Engineer: The target is a bacterial protein containing a relaxase/mobilization nuclease domain, and this sequence may cover just one domain: MIVQFFNRGKGGGSGPIDYLLGKDRDREEARLLRGDPEETAALINSSDYAKKYTAGCLSFEESNNPAEQKHALMDSFEECIFAGLDKDQYNCLWVEHRDKGRLELNFVIPNIELLSGKRLQP

The starting binder is a nanobody: QWQLVESGGGLVQAGGSLRLSCTASGFTFDLLTMGWYRQTAGNEREWVAFIFRGGNAIYADSVKGRFTISRDNAKNTVYLQMNSLKPEDTAVYYCATSLYEGYYYTKYWGQGTPVTVSS

Modelled complex:
Amino acid sequence: MIVQFFNRGKGGGSGPIDYLLGKDRDREEARLLRGDPEETAALINSSDYAKKYTAGCLSFEESNNPAEQKHALMDSFEECIFAGLDKDQYNCLWVEHRDKGRLELNFVIPNIELLSGKRLQP
Amino acid sequence: QWQLVESGGGLVQAGGSLRLSCTASGFTFDLLTMGWYRQTAGNEREWVAFIFRGGNAIYADSVKGRFTISRDNAKNTVYLQMNSLKPEDTAVYYCATSLYEGYYYTKYWGQGTPVTVSS
Repeated sequence: MIVQFFNRGKGGGSGPIDYLLGKDRDREEARLLRGDPEETAALINSSDYAKKYTAGCLSFEESNNPAEQKHALMDSFEECIFAGLDKDQYNCLWVEHRDKGRLELNFVIPNIELLSGKRLQP
Repeated sequence: QWQLVESGGGLVQAGGSLRLSCTASGFTFDLLTMGWYRQTAGNEREWVAFIFRGGNAIYADSVKGRFTISRDNAKNTVYLQMNSLKPEDTAVYYCATSLYEGYYYTKYWGQGTPVTVSS
């Protein structure tokens, strides 16, 4: 498993979500695992900061994992990245890609802390 | 069992005001992000506003400055105050929330309350 953070995050919320799920939400090798794309996009678009979101992926050599293992990995990642925050204090969209038979778990995080409305930098 | 019930919709003239309510039951309401959406005939539901657990709110550009979302946690109720209404605000208005069920983040919807703004 390789963790990668992408060097982006300054654009609007539709860009990363359209890439991950397709513009009509019809990308065949993509599966929404966690979160709501409209909530994530709205939160990204609400930011006045230059960097509005953080995006990246967990990349695997295997083609898939059991659902409970994928959710356990997402939980561990969130606990690490959002240390000290409850799940209701951040928004994190997770989209699975199985491009070329390899599993990727893609994440998009609006850079906003949900209780205060202030900047969050994961 | 989770339930969301909207009320307060009706007929109003352009420039007028309405206040919508959404009462939640079966949820731990204090922990929810609450949202309002609207839908015109033949179109997908569009997002209107969210209010987060701490009371911070965000709005769609089309309603900023005219609509205010608020919550009363003691009454398990979220409100949408709609001022300076326009005919293009005519829609069925839905409240919504999301929470985890098992491995999936599930969105719950109310049944909707219709709003008609006449010119």

Where does it sit?

Analyst: Every change in binding described here is a prediction rather than a measurement, and so is every structure. Numbering runs sequentially along each chain, not by an antibody scheme. The target's site includes a strand from R31 to R34, acidic D36, E38, E39 and D88, and nonpolar A42, L43, I112, L114 and L115. The nanobody meets it mainly through its CDR2 and CDR3 loops.

Engineer: Take the best design so far as the baseline. What do F52H, G54K and N56Y in CDR2 do to the starting one?

Analyst: They are predicted to be harmful, so the baseline stays. F52 rests against target L43, whereas H52 and K54 lie against target D88, and Y56 reaches target L114. Trading a nonpolar contact for polar side chains may be the cost, but the mutations cannot be separated.

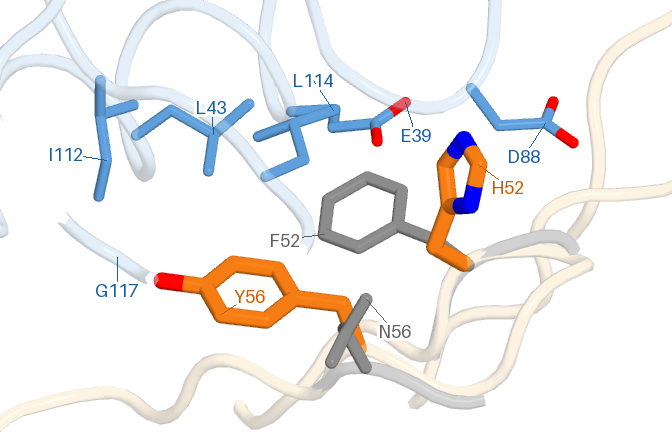
N56Y and F52H, old binder overlaid on the new pose, with old side chains gray, new ones orange and target residues, including L43, D88 and L114, blue. Dashes in these pictures mark polar contacts in a single prediction; the text counts only contacts that most of the models share.

Engineer: What about F50L in CDR2, with Y103A and K107L in CDR3?

Analyst: That design is predicted to be very harmful. In the baseline, F50 meets target E39 and A42, Y103 meets target E68 and H71, and K107 forms a salt bridge with target D36. Two rings and a charge disappear, and the variant cannot be placed reliably, so its contacts are unknown.

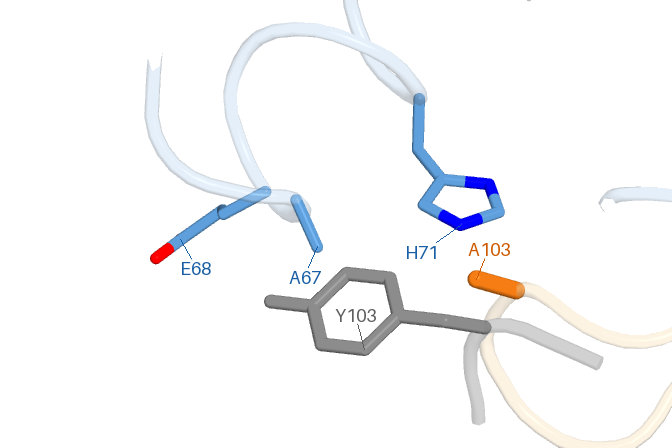
Y103A beside target A67, E68 and H71.

Engineer: And R53N in CDR2, with S98I and Y104K in CDR3?

Analyst: These are also predicted to be very harmful, leaving the binding position uncertain. R53 pairs with target D88, a salt bridge that neutral asparagine cannot make. Y104's hydrogen bond to target R31 is also at stake, and isoleucine may be a poor neighbor for target D36 and E39, which S98 skims.

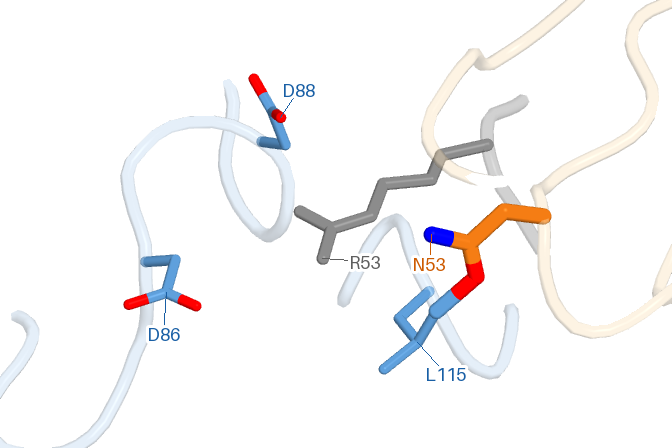
R53N with target D86, D88 and L115.

Engineer: How do F52W, R53I and G54M fare?

Analyst: This CDR2 set is predicted to be severely harmful, with no dependable placement. Again the positive partner of target D88 goes, and the extra bulk may crowd target L43 and L115.

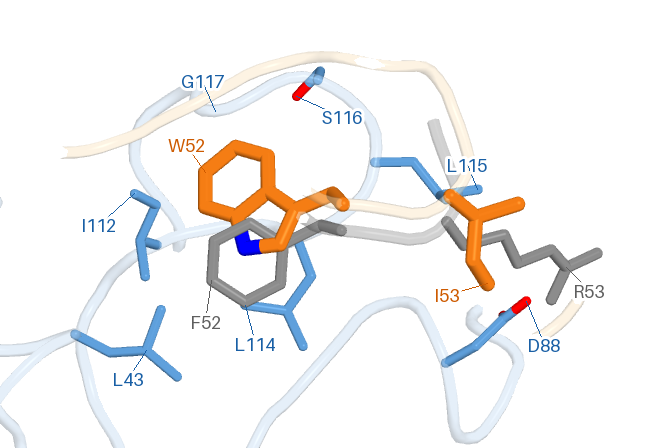
F52W and R53I near target L43, D88, L114 and L115.

Engineer: What happens with T33V in CDR1, G54L in CDR2 and Y105L in CDR3?

Analyst: Together they are predicted to be helpful, and all enter the baseline. V33 gains a contact with target L114. L54 lies against target L115, which glycine only grazed, and their backbones hydrogen-bond. L105 keeps the tyrosine's contact with target G35 but not R34. The binder also shifts, bringing F50 onto target L43 and F52 onto target I112 and S116, while a few other contacts lapse. Better nonpolar coverage could explain the gain.

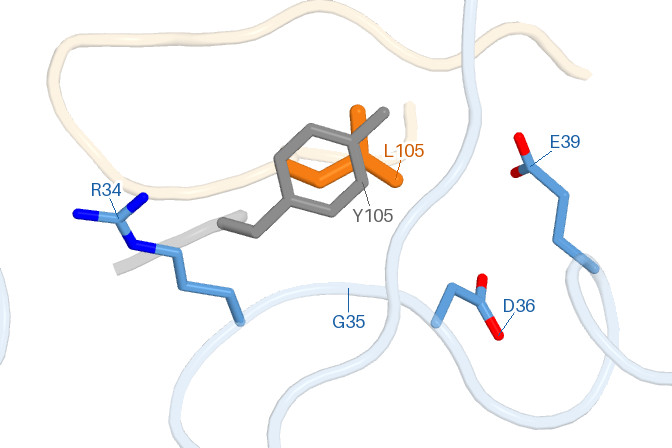
Y105L alongside target R34, G35, D36 and E39.

Engineer: From there, what of F29E in CDR1, L54G in CDR2 and G102D in CDR3?

Analyst: The combination is predicted to be harmful and is dropped. G54 loses most contact with target L115, and the binder shifts. Positions 29 and 102 make no lasting contact before or after, though new negative charges could be unwelcome near an acidic site.

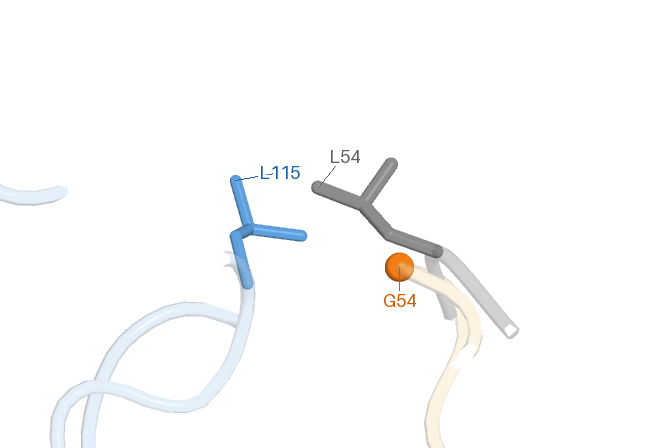
L54G and target L115, with the old binder overlaid on the new pose.

Engineer: And L54G alone?

Analyst: By itself it is predicted to be helpful, and it joins the baseline. The backbone hydrogen bond to target L115 goes, as do F52's contacts with target I112 and S116. But the binder resettles with V33 against target E39, F50 against target E38, and framework Y37 hydrogen-bonded to that same glutamate. This points to F29E, G102D or both as the previous design's problem.

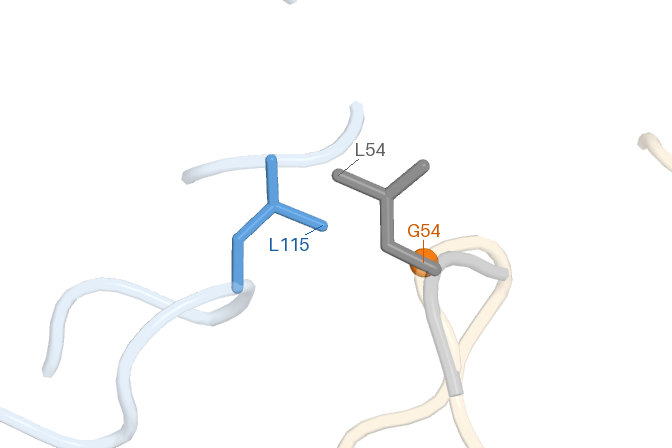
The single mutation L54G by target L115, with the old binder superimposed on the new pose.

Engineer: What follows from V33T in CDR1 with G54L and N56F in CDR2?

Analyst: They are predicted to be helpful, making the baseline the starting sequence plus G54L, N56F and Y105L. N56 touched target L114 and hydrogen-bonded to its backbone. F56 gives up that bond but spreads across target L43, I112, L114 and G117, a nonpolar patch well suited to a ring. L54 meets target D88 and L115, and T33 stays against target E39. F56 is a plausible source of the gain, though it is not isolated, and the value of L54 may depend on its neighbors.

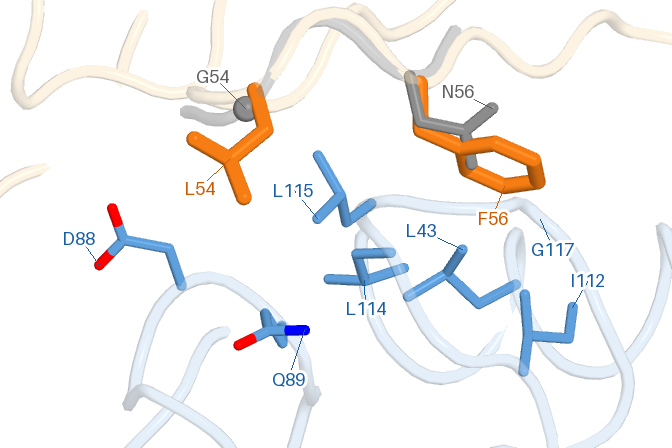
N56F and G54L among target L43, D88, I112, L114, L115 and G117.

Engineer: What does T33H do in CDR1?

Analyst: That one mutation is predicted to be very harmful. Histidine keeps the contact with target E39 and even adds a hydrogen bond, so the contacts do not explain it. Since threonine and valine both fit, I suspect limited room.

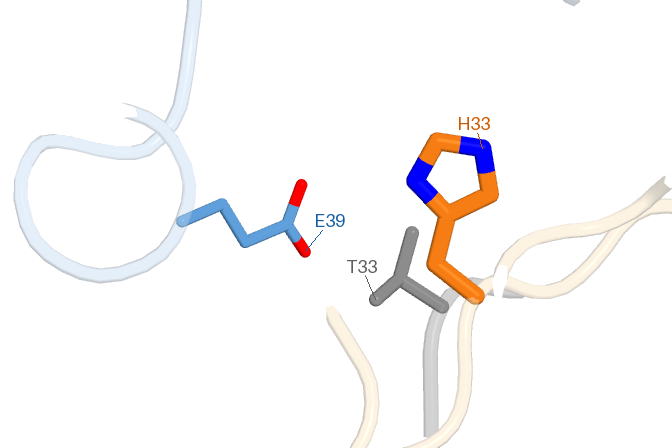
T33H next to target E39.

Engineer: How about Y104A in CDR3?

Analyst: It is predicted to be harmless, with no clear gain, so the baseline keeps tyrosine. By now Y104 only brushes target R31, and alanine makes no stable contact, so there seems little to lose.

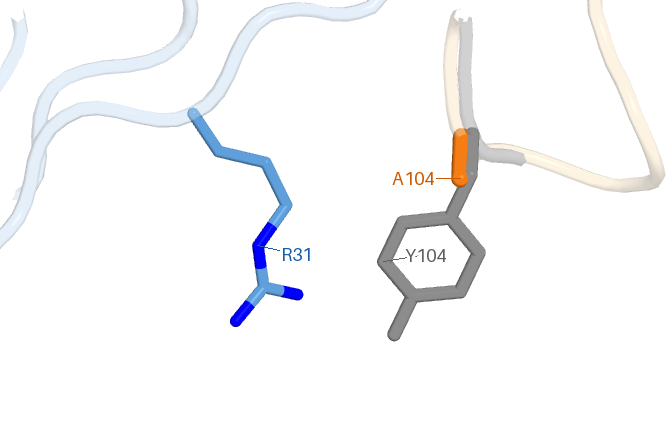
Y104A with target R31.

Engineer: And Y104G, removing the side chain entirely?

Analyst: That too is predicted to be harmless, and the baseline is unchanged. The faint contact with target R31 disappears, again suggesting that this ring contributes little here.

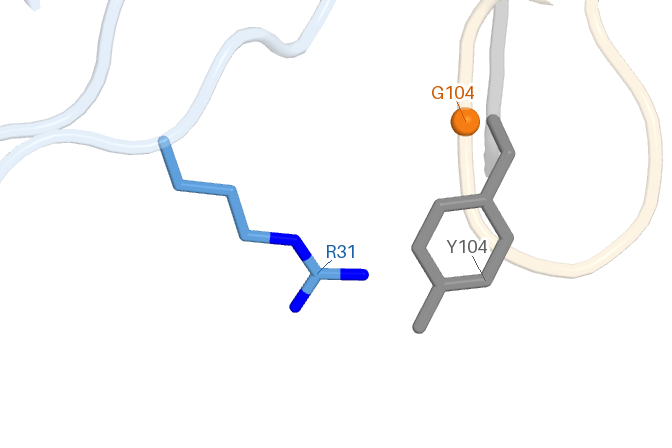
Y104G with target R31.

Engineer: What about R53F and L54I in CDR2, plus L105I in CDR3?

Analyst: Those are predicted to be harmful. Both isoleucines keep the leucines' contacts, and I54 adds target L114. F53, however, hardly reaches target D88 and cannot pair with its charge. The lost salt bridge is the likeliest cause, although R53 is not changed alone.

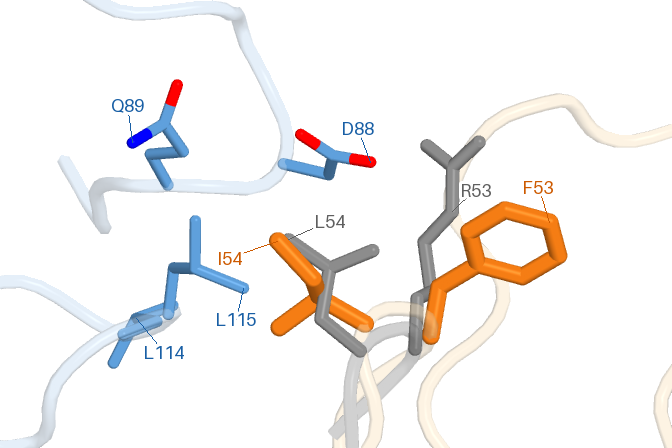
L54I and R53F near target D88, Q89, L114 and L115.

Engineer: How does F50W in CDR2 fare with Y103F and Y104N in CDR3?

Analyst: The design is predicted to be harmful. F50 spans target E38, E39 and A42, while W50 retains only E39. F103 leaves target A67 for glancing contacts with L32 and H71, and N104 holds no contact. Given the tolerance at 104, an oversized ring at 50 or the change at 103 seems more likely responsible.

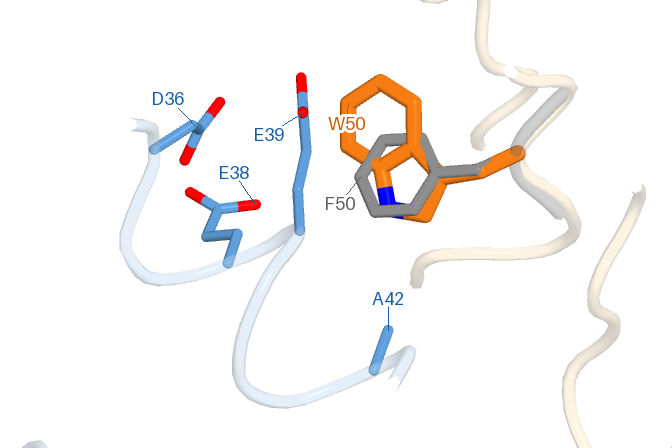
F50W beside target D36, E38, E39 and A42.

Engineer: And L54K in CDR2, with E101T and L105Y in CDR3?

Analyst: They are predicted to be harmful, despite new salt bridges from K54 to target D88 and from K107 to target D36. Y105 touches target L32 and D36 as leucine did, and position 101 stays out of steady contact. Elsewhere, F52 loses target L114, and Y100 loses its contact and hydrogen bond with target G35. Those losses may outweigh the charge pairs, which must compete with water.

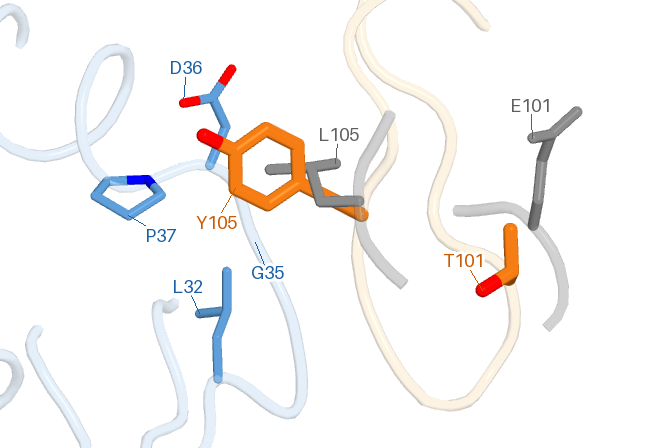
L105Y and E101T with target L32, G35, D36 and P37.

Engineer: What does F50Y do by itself?

Analyst: It is predicted to be harmless, and the baseline retains F50. Tyrosine covers the same target residues, E38, E39 and A42, so the shared ring appears to do the work while the hydroxyl adds little.

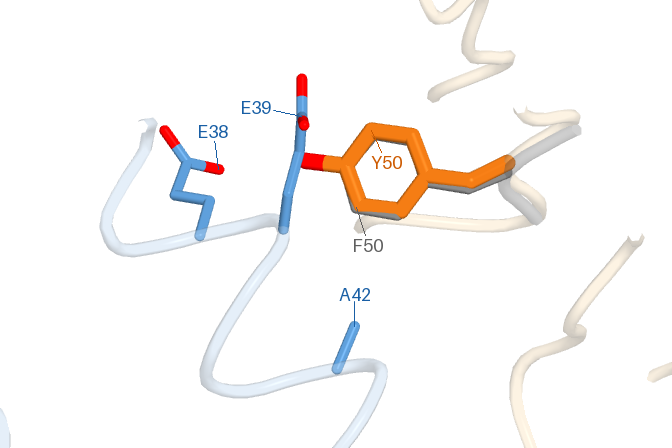
F50Y against target E38, E39 and A42.

Engineer: What of F50N and F52N in CDR2, with Y100V in CDR3?

Analyst: These are predicted to be highly harmful, and no trustworthy arrangement emerges. Besides F50's ring, they remove F52's from target E39, L43 and L114, and Y100's from target L33, R34 and G35. The smaller replacements probably cannot cover those surfaces.

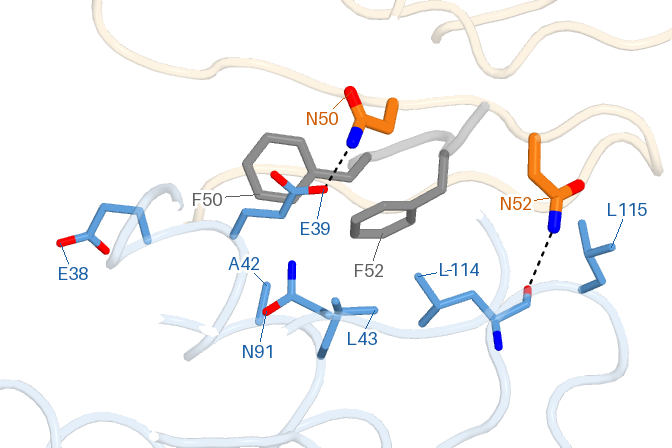
F52N and F50N near target E38, E39, A42, L43 and L114.

Engineer: How about T33F, F50Y and Y100L, one in each CDR?

Analyst: That set is predicted to be very harmful. F33 still touches target E39, but Y50 lacks the contact with target E38, and L100 loses the tyrosine's hold on target L33 through G35. F56 also slips off target L43, among other rearrangements. As F50Y alone is tolerated, suspicion falls on bulk at 33, the loss of Y100, or both.

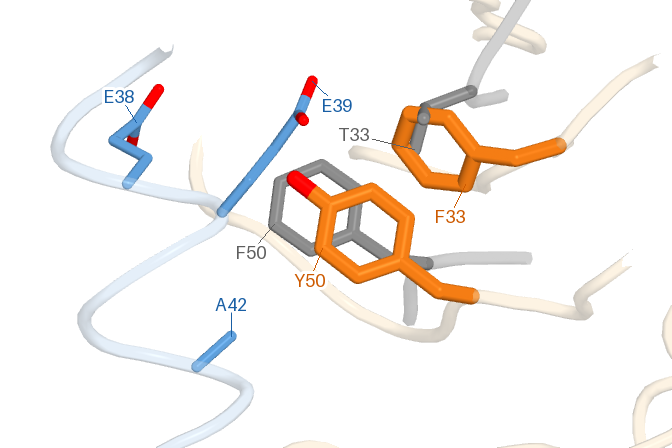
F50Y and T33F by target E38, E39 and A42.

Engineer: And F52G in CDR2, with Y100L and Y104L in CDR3?

Analyst: They are predicted to be severely harmful, and the new contacts cannot be assigned with confidence. Position 104 can do without its ring, so the likelier causes are removing F52 from target L43 and L114, and Y100 from the target backbone at G35.

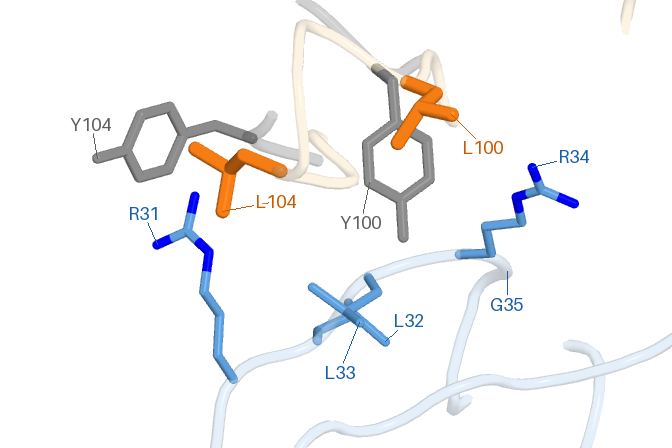
Y100L and Y104L with target R31 through G35, the variant overlaid on the earlier design's pose.

Engineer: Which design comes out best overall?

Analyst: The one carrying G54L, N56F and Y105L. It is predicted to bind far better than the start, and its interface is modelled with confidence. Its sequence is: QWQLVESGGGLVQAGGSLRLSCTASGFTFDLLTMGWYRQTAGNEREWVAFIFRLGFAIYADSVKGRFTISRDNAKNTVYLQMNSLKPEDTAVYYCATSLYEGYYLTKYWGQGTPVTVSS

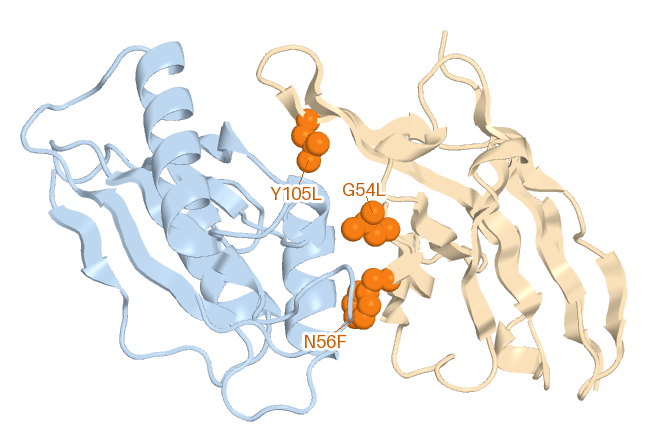
The whole final complex, target pale blue and binder pale orange, with side chains that differ from the start as orange spheres.

Engineer: So what does this target want from a binder?

Analyst: The predictions favor an aromatic CDR2 face: phenylalanine or tyrosine at 50 over target E38, E39 and A42, with F52 and F56 covering the nonpolar patch around target L43 and L114. Binder W47 and I58 add contacts around target A42. Around that face, they favor positive R53 opposite target D88, Y100 along target L33 to G35, and leucine at 105, though the evidence for these comes from combined mutations. Binder Y37 and K107 supply polar partners for target E38, and S98 does so for target D36.

They also favor a small residue, threonine or valine, at binder position 33. Position 54 takes leucine or glycine depending on context, and 104 can shrink without clear cost. They disfavor rings at 33 and designs that strip the rings from 50, 52 or 100, remove the charge at 53, or add acids at both 29 and 102. An extra hydrogen bond or salt bridge does not by itself mean better predicted binding.